User: The target is the DUF448 domain-containing protein from Bacillota, and the binder is a 91-residue minibinder.

Target sequence: MKERKVPMRRCIGCMESKEKHCLIRIVNCDGSLKADPKGKANGRGTYVCADNIKCLEKAFKRKSFERNLNVAVSDENKAELLRQVKELSEMNER

Starting binder sequence: GGYYEIELPEDDQTDVDLIVYFFPLPPRDKRRAQRYLELIRQSRGRRQLYYLLRIYRILRRNEGRNKNPERNRRTIREFREIIYEFYRRLQ

Predicted structure:
Amino acid sequence: MKERKVPMRRCIGCMESKEKHCLIRIVNCDGSLKADPKGKANGRGTYVCADNIKCLEKAFKRKSFERNLNVAVSDENKAELLRQVKELSEMNER
Amino acid sequence: GGYYEIELPEDDQTDVDLIVYFFPLPPRDKRRAQRYLELIRQSRGRRQLYYLLRIYRILRRNEGRNKNPERNRRTIREFREIIYEFYRRLQ
Repeated sequence: MKERKVPMRRCIGCMESKEKHCLIRIVNCDGSLKADPKGKANGRGTYVCADNIKCLEKAFKRKSFERNLNVAVSDENKAELLRQVKELSEMNER
Repeated sequence: GGYYEIELPEDDQTDVDLIVYFFPLPPRDKRRAQRYLELIRQSRGRRQLYYLLRIYRILRRNEGRNKNPERNRRTIREFREIIYEFYRRLQ
């Protein structure tokens, strides 16, 4: 039997299911959220659209990471994660 | 351990959490589904499968809510795939 197609995951911002390569994994690493573009970091993860920073912003506004990853997210962590995702999103545009 | 130690994968638990949070459910059904999510976190194996099936029934009952029933059907189908893959691992 053939292998299944590329795994799908749901963006925590827009709630649309997309192929994993269209998404950036966000992981709770010892109480701090980090972008995990290669998908290899240990821990519980969730996903946001790589091409739309508004999805990450929406997730912060709704406290989606706190609820779903059981993590306290500082303002400094939010700012750093926004920078990381913006950089990854801009690389995709180029 | 065998099947008794198998847990629903963490990323799948996240997807299930998101589905329940955003699916168009009336307040009573939302509260009930959220209670099953808590029970999933406190259990493993066949108990998790049982609670997933209870959530699935709640989603099916609400398939026609809001203006986008096709999105609801797609979401329910994706939820069933999570259940089916977990069921296979429990055998």

Nothing here has been tested at the bench: the structures and the effects on binding are all computed. The first round makes three substitutions in the binder, T14→R/Y21→R/R71→T. Positions 14 and 21 are on helix 1 and position 71 is on helix 4. The starting design has no clear predicted placement on the target, so I can't say what the old residues touch. Should I expect T14→R/Y21→R/R71→T to boost binding?

Expert: No, expect a decline; the variant is predicted to bind less well than the starting design, which stays the baseline. It has no clear placement either, so there are no contacts to explain the result. One plausible factor is charge: the target is rich in arginine and lysine, and this variant puts two new arginines on helix 1 while removing only one from helix 4.

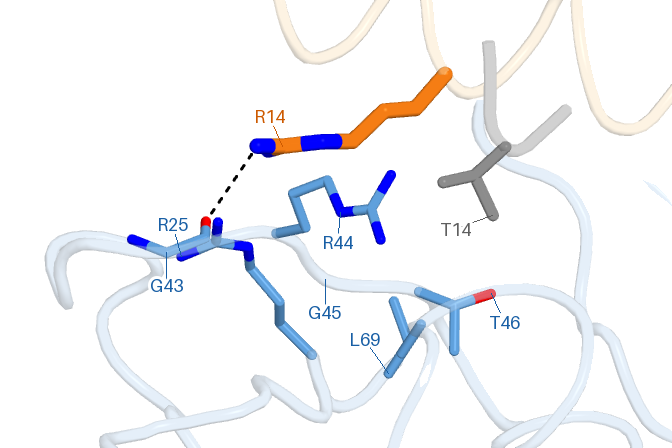
Close-up of T14→R, with the old side chain in gray, the new one in orange and the target's R25, G43, R44, G45, T46 and L69 in blue. In every panel, a dashed line is a polar contact in that particular model; the text counts only contacts that most of the models share.

User: The next round goes back to the starting design and tries D12→N/Q13→Y/L18→D, all on helix 1. Again there are no reliable contacts for the old residues. Is binding to the target preserved in the D12→N/Q13→Y/L18→D variant?

Expert: No, it's predicted to be reduced, so the baseline is unchanged. This variant also lacks a clear placement, and the contacts can't say which substitution matters. Chemically, D12→N gives up a negative charge, Q13→Y adds a large aromatic ring, and L18→D swaps a greasy side chain for a charged one. Any of these could contribute.

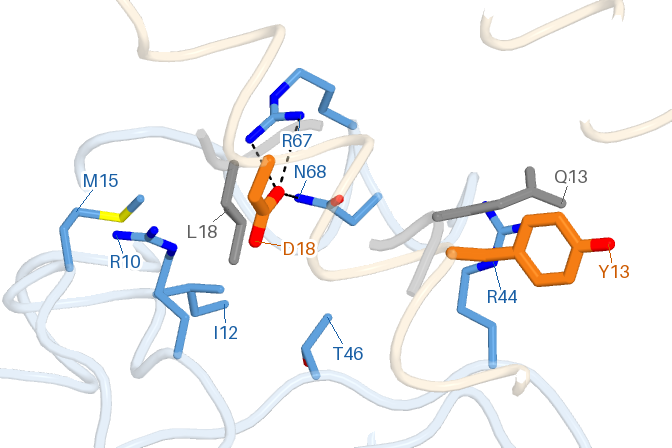
Close-up of L18→D and Q13→Y, with the target's R10, I12, M15, R44, T46, R67 and N68.

User: Now D17→E/F22→D/T75→D, still from the starting design. Positions 17 and 22 are on helix 1, position 75 is on helix 4, and what the old residues touch is still unknown. Is the interaction with the target likely to be reinforced by D17→E/F22→D/T75→D?

Expert: Yes, likely reinforced, and by a large margin in the predictions. This variant becomes the new baseline, and the binder now has a clear placement. E17 forms a salt bridge with the target's R44 and a hydrogen bond with its N68. D75 forms a salt bridge with the target's R10, and D22 rests against its M15. The likely reason is that acidic side chains suit a surface lined with arginines. The three changes arrive together, though, so none can be given the credit alone.

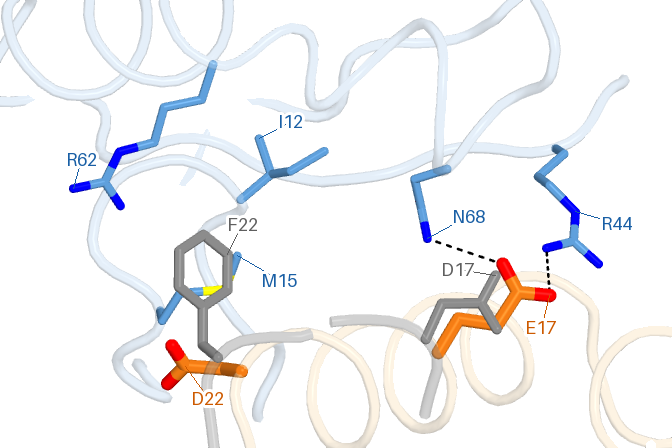
Close-up of D17→E and F22→D, with the target's I12, M15, R44, R62 and N68.

User: With contacts to go on, the next round makes one substitution, E10→D on helix 1. In the baseline, E10 lies against the target's R44 and hydrogen-bonds to that residue's backbone. Should I expect E10→D to boost binding?

Expert: No, expect no real change; the prediction is about level with the baseline, which stays as it was. D10 only grazes the target's G43 and R44, perhaps because aspartate keeps the charge on a shorter side chain. Other contacts shift too. The binder's D11 trades its salt bridge with the target's R25 for one with R9, and D15 now rests against R10. Those shifts may make up for what position 10 loses.

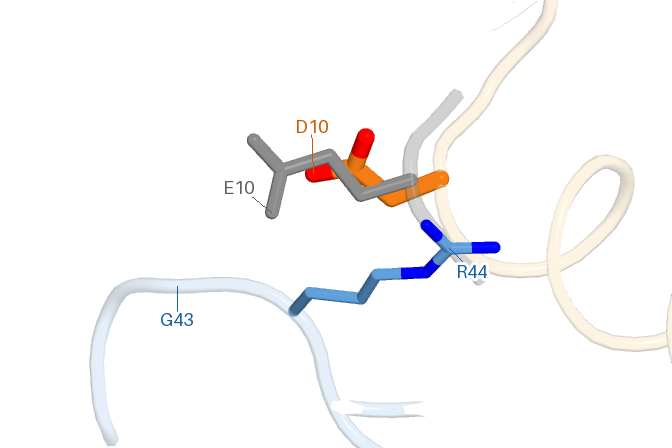
Close-up of E10→D, with the target's G43 and R44.

User: Next is E10→Q/E17→R/E81→M, built on the same baseline. E10 has the R44 contacts just described. E17 has its salt bridge with the target's R44 and its hydrogen bond with N68. E81, on helix 4, has no steady contact with the target. Is binding to the target preserved in the E10→Q/E17→R/E81→M variant?

Expert: No, it's predicted to be reduced, and the baseline stands. Q10 still hydrogen-bonds with the target's R44, but R17 has only a faint contact with N68, and M81 has an equally faint one with K5. Nearby, the binder's T14 no longer rests against the target's T46. The binder's R41 loses its hydrogen bond to the backbone of N68, though it also moves away from the similarly charged R44. A likely factor is that E17→R replaces an attractive charge near R44 with a repulsive one, but the three substitutions can't be separated.

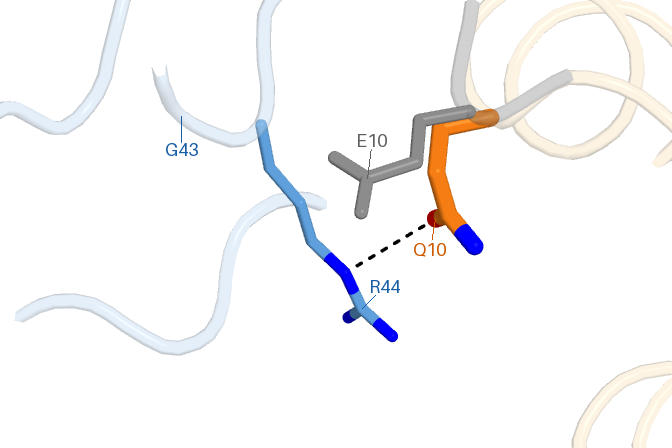
Close-up of E10→Q, with the target's G43 and R44.

User: Position 17 comes up again, this time alone: E17→H. The old residue is the same E17, bridging to the target's R44 and hydrogen-bonding with N68. Is the interaction with the target likely to be reinforced by E17→H?

Expert: Yes, likely reinforced; the variant is predicted to bind better and becomes the new baseline. H17 keeps a hydrogen bond with the target's N68 and also lies against it. The salt bridge from position 17 is gone, but the binder's E10 now forms one with R44. Q13 also settles against R44, and T14 against L69. One contact is lost, D15's hydrogen bond to the backbone of R10. A fair inference is that histidine offers both a polar group and a ring surface to N68, while E10 takes over the charge pairing.

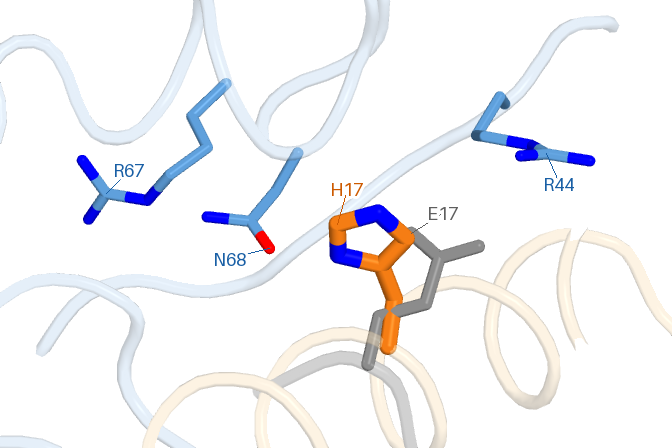
Close-up of E17→H, with the target's R44, R67 and N68.

User: From that new baseline, the next round is D75→Y on helix 4. D75 holds a salt bridge with the target's R10. Should I expect D75→Y to boost binding?

Expert: No, expect a steep decline. Binding is predicted to be far weaker, and the baseline is kept. The variant has no clear placement on the target, so Y75 has no contacts to report. Since this is the only change, the loss belongs to position 75. Tyrosine is bulky and carries no negative charge to pair with R10, which probably accounts for it.

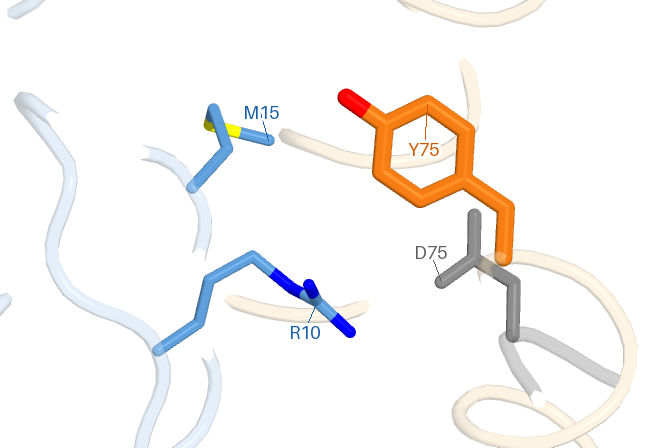
Close-up of D75→Y, with the target's R10 and M15.

User: The following round is E10→R/L18→I, both on helix 1. E10 now lies against the target's R44 and forms a salt bridge with it. L18 sits against the target's R10, I12, M15 and N68. Is binding to the target preserved in the E10→R/L18→I variant?

Expert: No, it's predicted to be greatly reduced, and the baseline remains. The clear placement disappears, leaving no new contacts to read. The likelier culprit is E10→R, which would set one arginine against another where there had been a salt bridge. L18→I only reshapes a greasy side chain, but this round can't show that it is harmless.

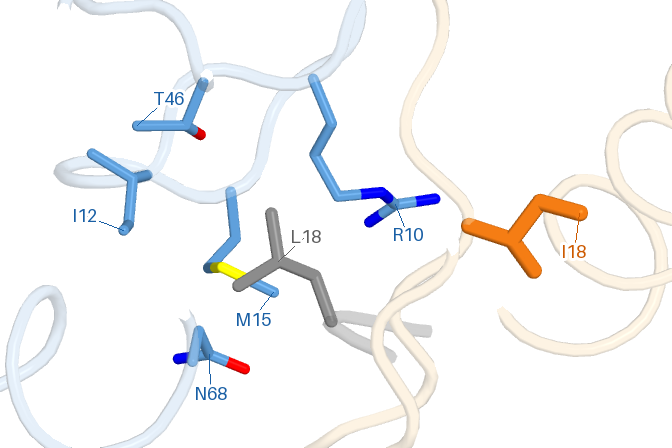
Close-up of L18→I, with the variant laid onto the earlier design's pose and the target's R10, I12, M15, T46 and N68.

User: Now D12→M/E78→Q. D12, on helix 1, has a salt bridge with the target's R9. E78, on helix 4, has a salt bridge with R10 and a hydrogen bond with S17. Is the interaction with the target likely to be reinforced by D12→M/E78→Q?

Expert: No, likely undermined, and badly so in the predictions. The baseline doesn't change. M12 finds no steady contact, while Q78 hydrogen-bonds with both R10 and S17. The binder's Y21 gains a hydrogen bond with the target's R67, but E10 loses its salt bridge with R44, and Q13 loses both its hydrogen bond with R44 and its packing there. Both substitutions remove a negative charge that was paired with an arginine, which is the probable cause. How the damage divides between them is unknown.

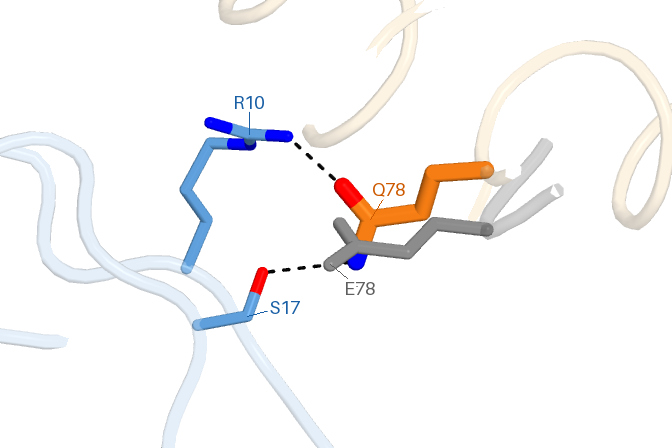
Close-up of E78→Q, with the target's R10 and S17.

User: Next, E10→K/E78→D. E10 still has its salt bridge and packing with the target's R44, and E78 its salt bridge with R10 and hydrogen bond with S17. The second substitution keeps the charge. Should I expect E10→K/E78→D to boost binding?

Expert: No, expect a sharp decline. Predicted binding falls far below the baseline, which is retained, and the variant has no clear placement. Lysine at position 10 would bring a positive charge up to R44, and that is the more obvious problem. Aspartate is also shorter than glutamate, so a weaker reach from position 78 could add to it.

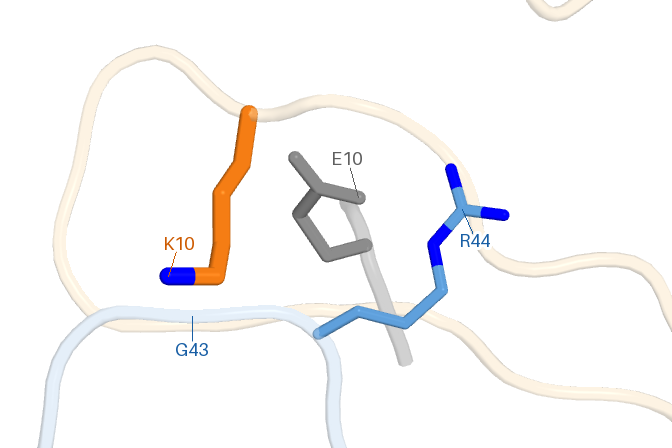
Close-up of E10→K, with the variant laid onto the earlier design's pose and the target's G43 and R44.

User: A single substitution follows, D11→V on helix 1. D11 is busy in the baseline: it has a salt bridge with the target's R25, hydrogen bonds to Y47 and to the backbone of G45, and packing against G45 and Y47. Is binding to the target preserved in the D11→V variant?

Expert: No, it's predicted to be drastically reduced, so the baseline carries on. No clear placement survives. With nothing else changed, the loss can be assigned to position 11. Valine's side chain has neither a charge nor any hydrogen-bonding group, so it can't replace D11's polar contacts.

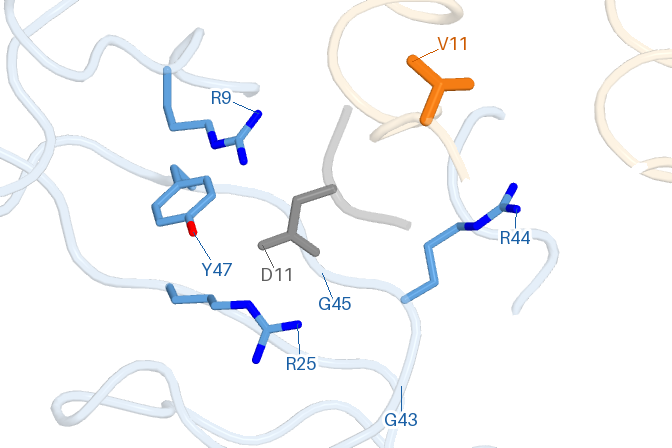
Close-up of D11→V, with the variant laid onto the earlier design's pose and the target's R9, R25, G43, R44, G45 and Y47.

User: The next round is Y21→R/Y84→L. Y21, on helix 1, lies against the target's R67. Y84, on helix 4, has no steady contact. Is the interaction with the target likely to be reinforced by Y21→R/Y84→L?

Expert: No, likely undermined, with a large predicted loss. The baseline is unchanged, and the variant has no clear placement. Y21→R is the likelier source, since it would replace an aromatic ring beside R67 with a second positive charge. Y84→L isn't tested separately, so it can't be cleared.

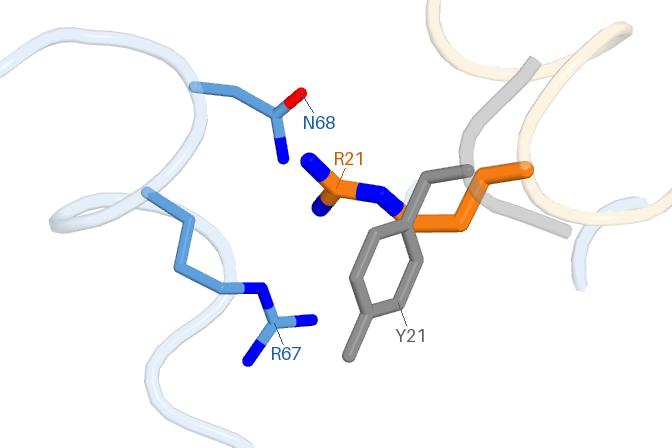
Close-up of Y21→R, with the target's R67 and N68.

User: Then E10→R/I19→T, both on helix 1. E10 has its salt bridge and packing with the target's R44, and I19 rests against R10. Should I expect E10→R/I19→T to boost binding?

Expert: No, expect a severe decline. The variant is predicted to be much worse than the baseline, which stays, and its placement is unclear. As before, arginine at position 10 would face R44 with a matching charge. I19→T also trims a greasy side chain to a smaller, more polar one, so it may share the blame.

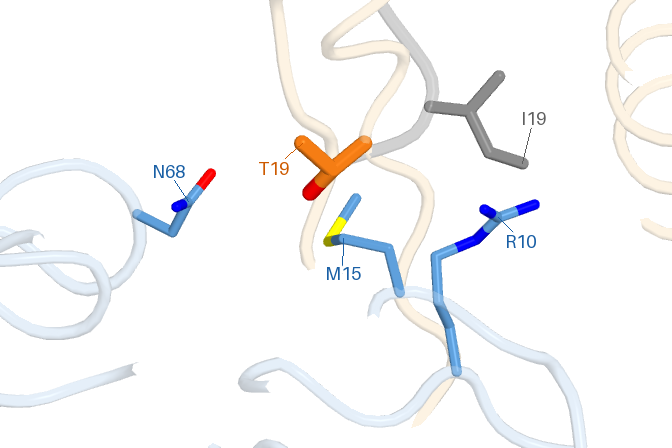
Close-up of I19→T, with the variant laid onto the earlier design's pose and the target's R10, M15 and N68.

User: Position 11 returns in D11→F/D75→E. D11 has the contacts with the target's R25, G45 and Y47 listed earlier, and D75 has its salt bridge with R10. Is binding to the target preserved in the D11→F/D75→E variant?

Expert: No, it's predicted to be heavily reduced, and the baseline holds. Again there is no clear placement. Phenylalanine brings bulk and a ring but no charge for R25, which fits with the loss seen for valine. D75→E keeps its charge on a longer side chain, and its own effect can't be told from this pair.

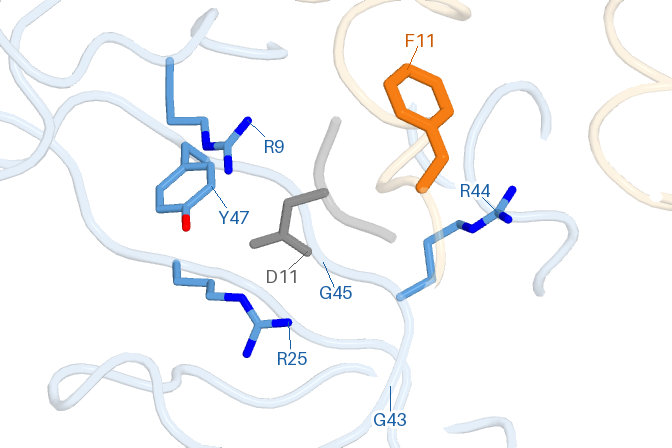
Close-up of D11→F, with the variant laid onto the earlier design's pose and the target's R9, R25, G43, R44, G45 and Y47.

User: Now E10→Y/L18→M. E10 still pairs with and packs against the target's R44, and L18 still sits against R10, I12, M15 and N68. Is the interaction with the target likely to be reinforced by E10→Y/L18→M?

Expert: Yes, likely reinforced. The variant is predicted to bind better and becomes the new baseline. Y10 gives up the salt bridge but lies against the target's G43 and R44. M18 keeps all four of L18's neighbors, and its backbone gains a hydrogen bond with N68. The binder's Q13 no longer packs against R44. A reasonable inference is that tyrosine's ring makes up for the lost charge by covering R44 without repelling it. How much each substitution contributes is open.

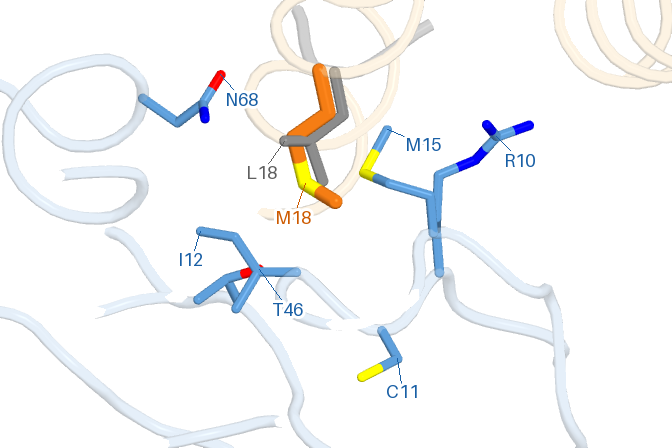
Close-up of L18→M, with the target's R10, C11, I12, M15, T46 and N68.

User: From there, the next round tries I82→R on helix 4. I82 has no steady contact with the target. Should I expect I82→R to boost binding?

Expert: No, expect no real change; the prediction is about level, so the baseline is kept. R82 does make a hydrogen bond to the backbone of the target's M8, but it also sits near the positively charged R9. Elsewhere, the binder's D15 gains packing against R9 and R10 and a hydrogen bond to the backbone of R10, while H17 loses its packing against R67. The likely reading is that the gains and costs roughly cancel.

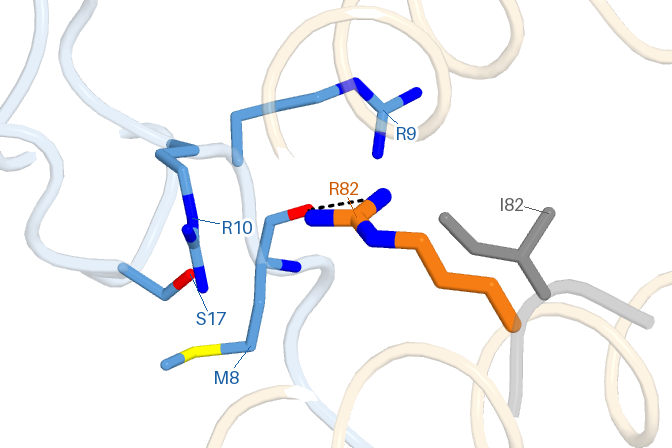
Close-up of I82→R, with the target's M8, R9, R10 and S17.

User: Which design is best overall, then?

Expert: The E10→Y/L18→M variant. Relative to the starting design it carries E10→Y, D17→H, L18→M, F22→D and T75→D, and it is predicted to bind far better.

Final binder sequence: GGYYEIELPYDDQTDVHMIVYDFPLPPRDKRRAQRYLELIRQSRGRRQLYYLLRIYRILRRNEGRNKNPERNRRDIREFREIIYEFYRRLQ

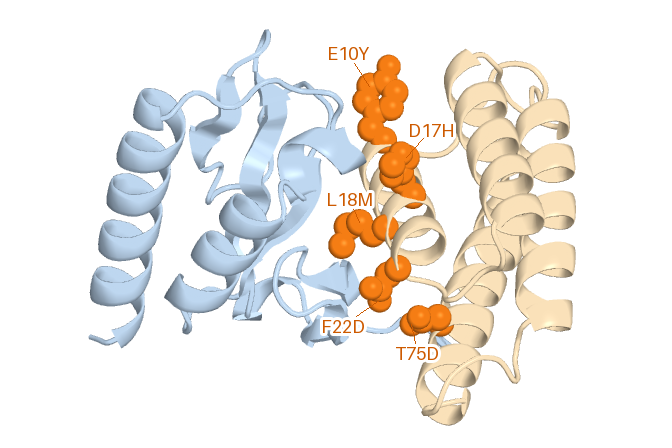
The whole final complex, with the target in pale blue, the binder in pale orange and the side chains that differ from the start shown as orange spheres.

User: What does this target want from a binder?

Expert: The predictions favor negative charges placed to meet its arginines. On helix 1, D11 serves R25, G45 and Y47, and both uncharged replacements go with large predicted losses, one of them as a lone change. D12 pairs with R9. On helix 4, D75 and E78 both pair with R10. Losing the charge at 75 is costly by itself, while the evidence at 12 and 78 comes only from combined changes.

Not every position needs an acid. Position 10, beside G43 and R44, accepts glutamate or aspartate about equally, and tyrosine appears in the best design. Position 17 favors histidine over glutamate next to N68. Position 18 calls for a flexible greasy side chain, leucine or methionine, against R10, I12, M15 and N68. Y21 covers R67, and I19 lies against R10.

What to avoid is positive charge facing the target's arginines. Arginine or lysine at 10, and arginine at 17 or 21, appear only in variants predicted to be worse, though always alongside other changes. An added arginine at 82, at the edge of the contact area, is predicted to make little difference.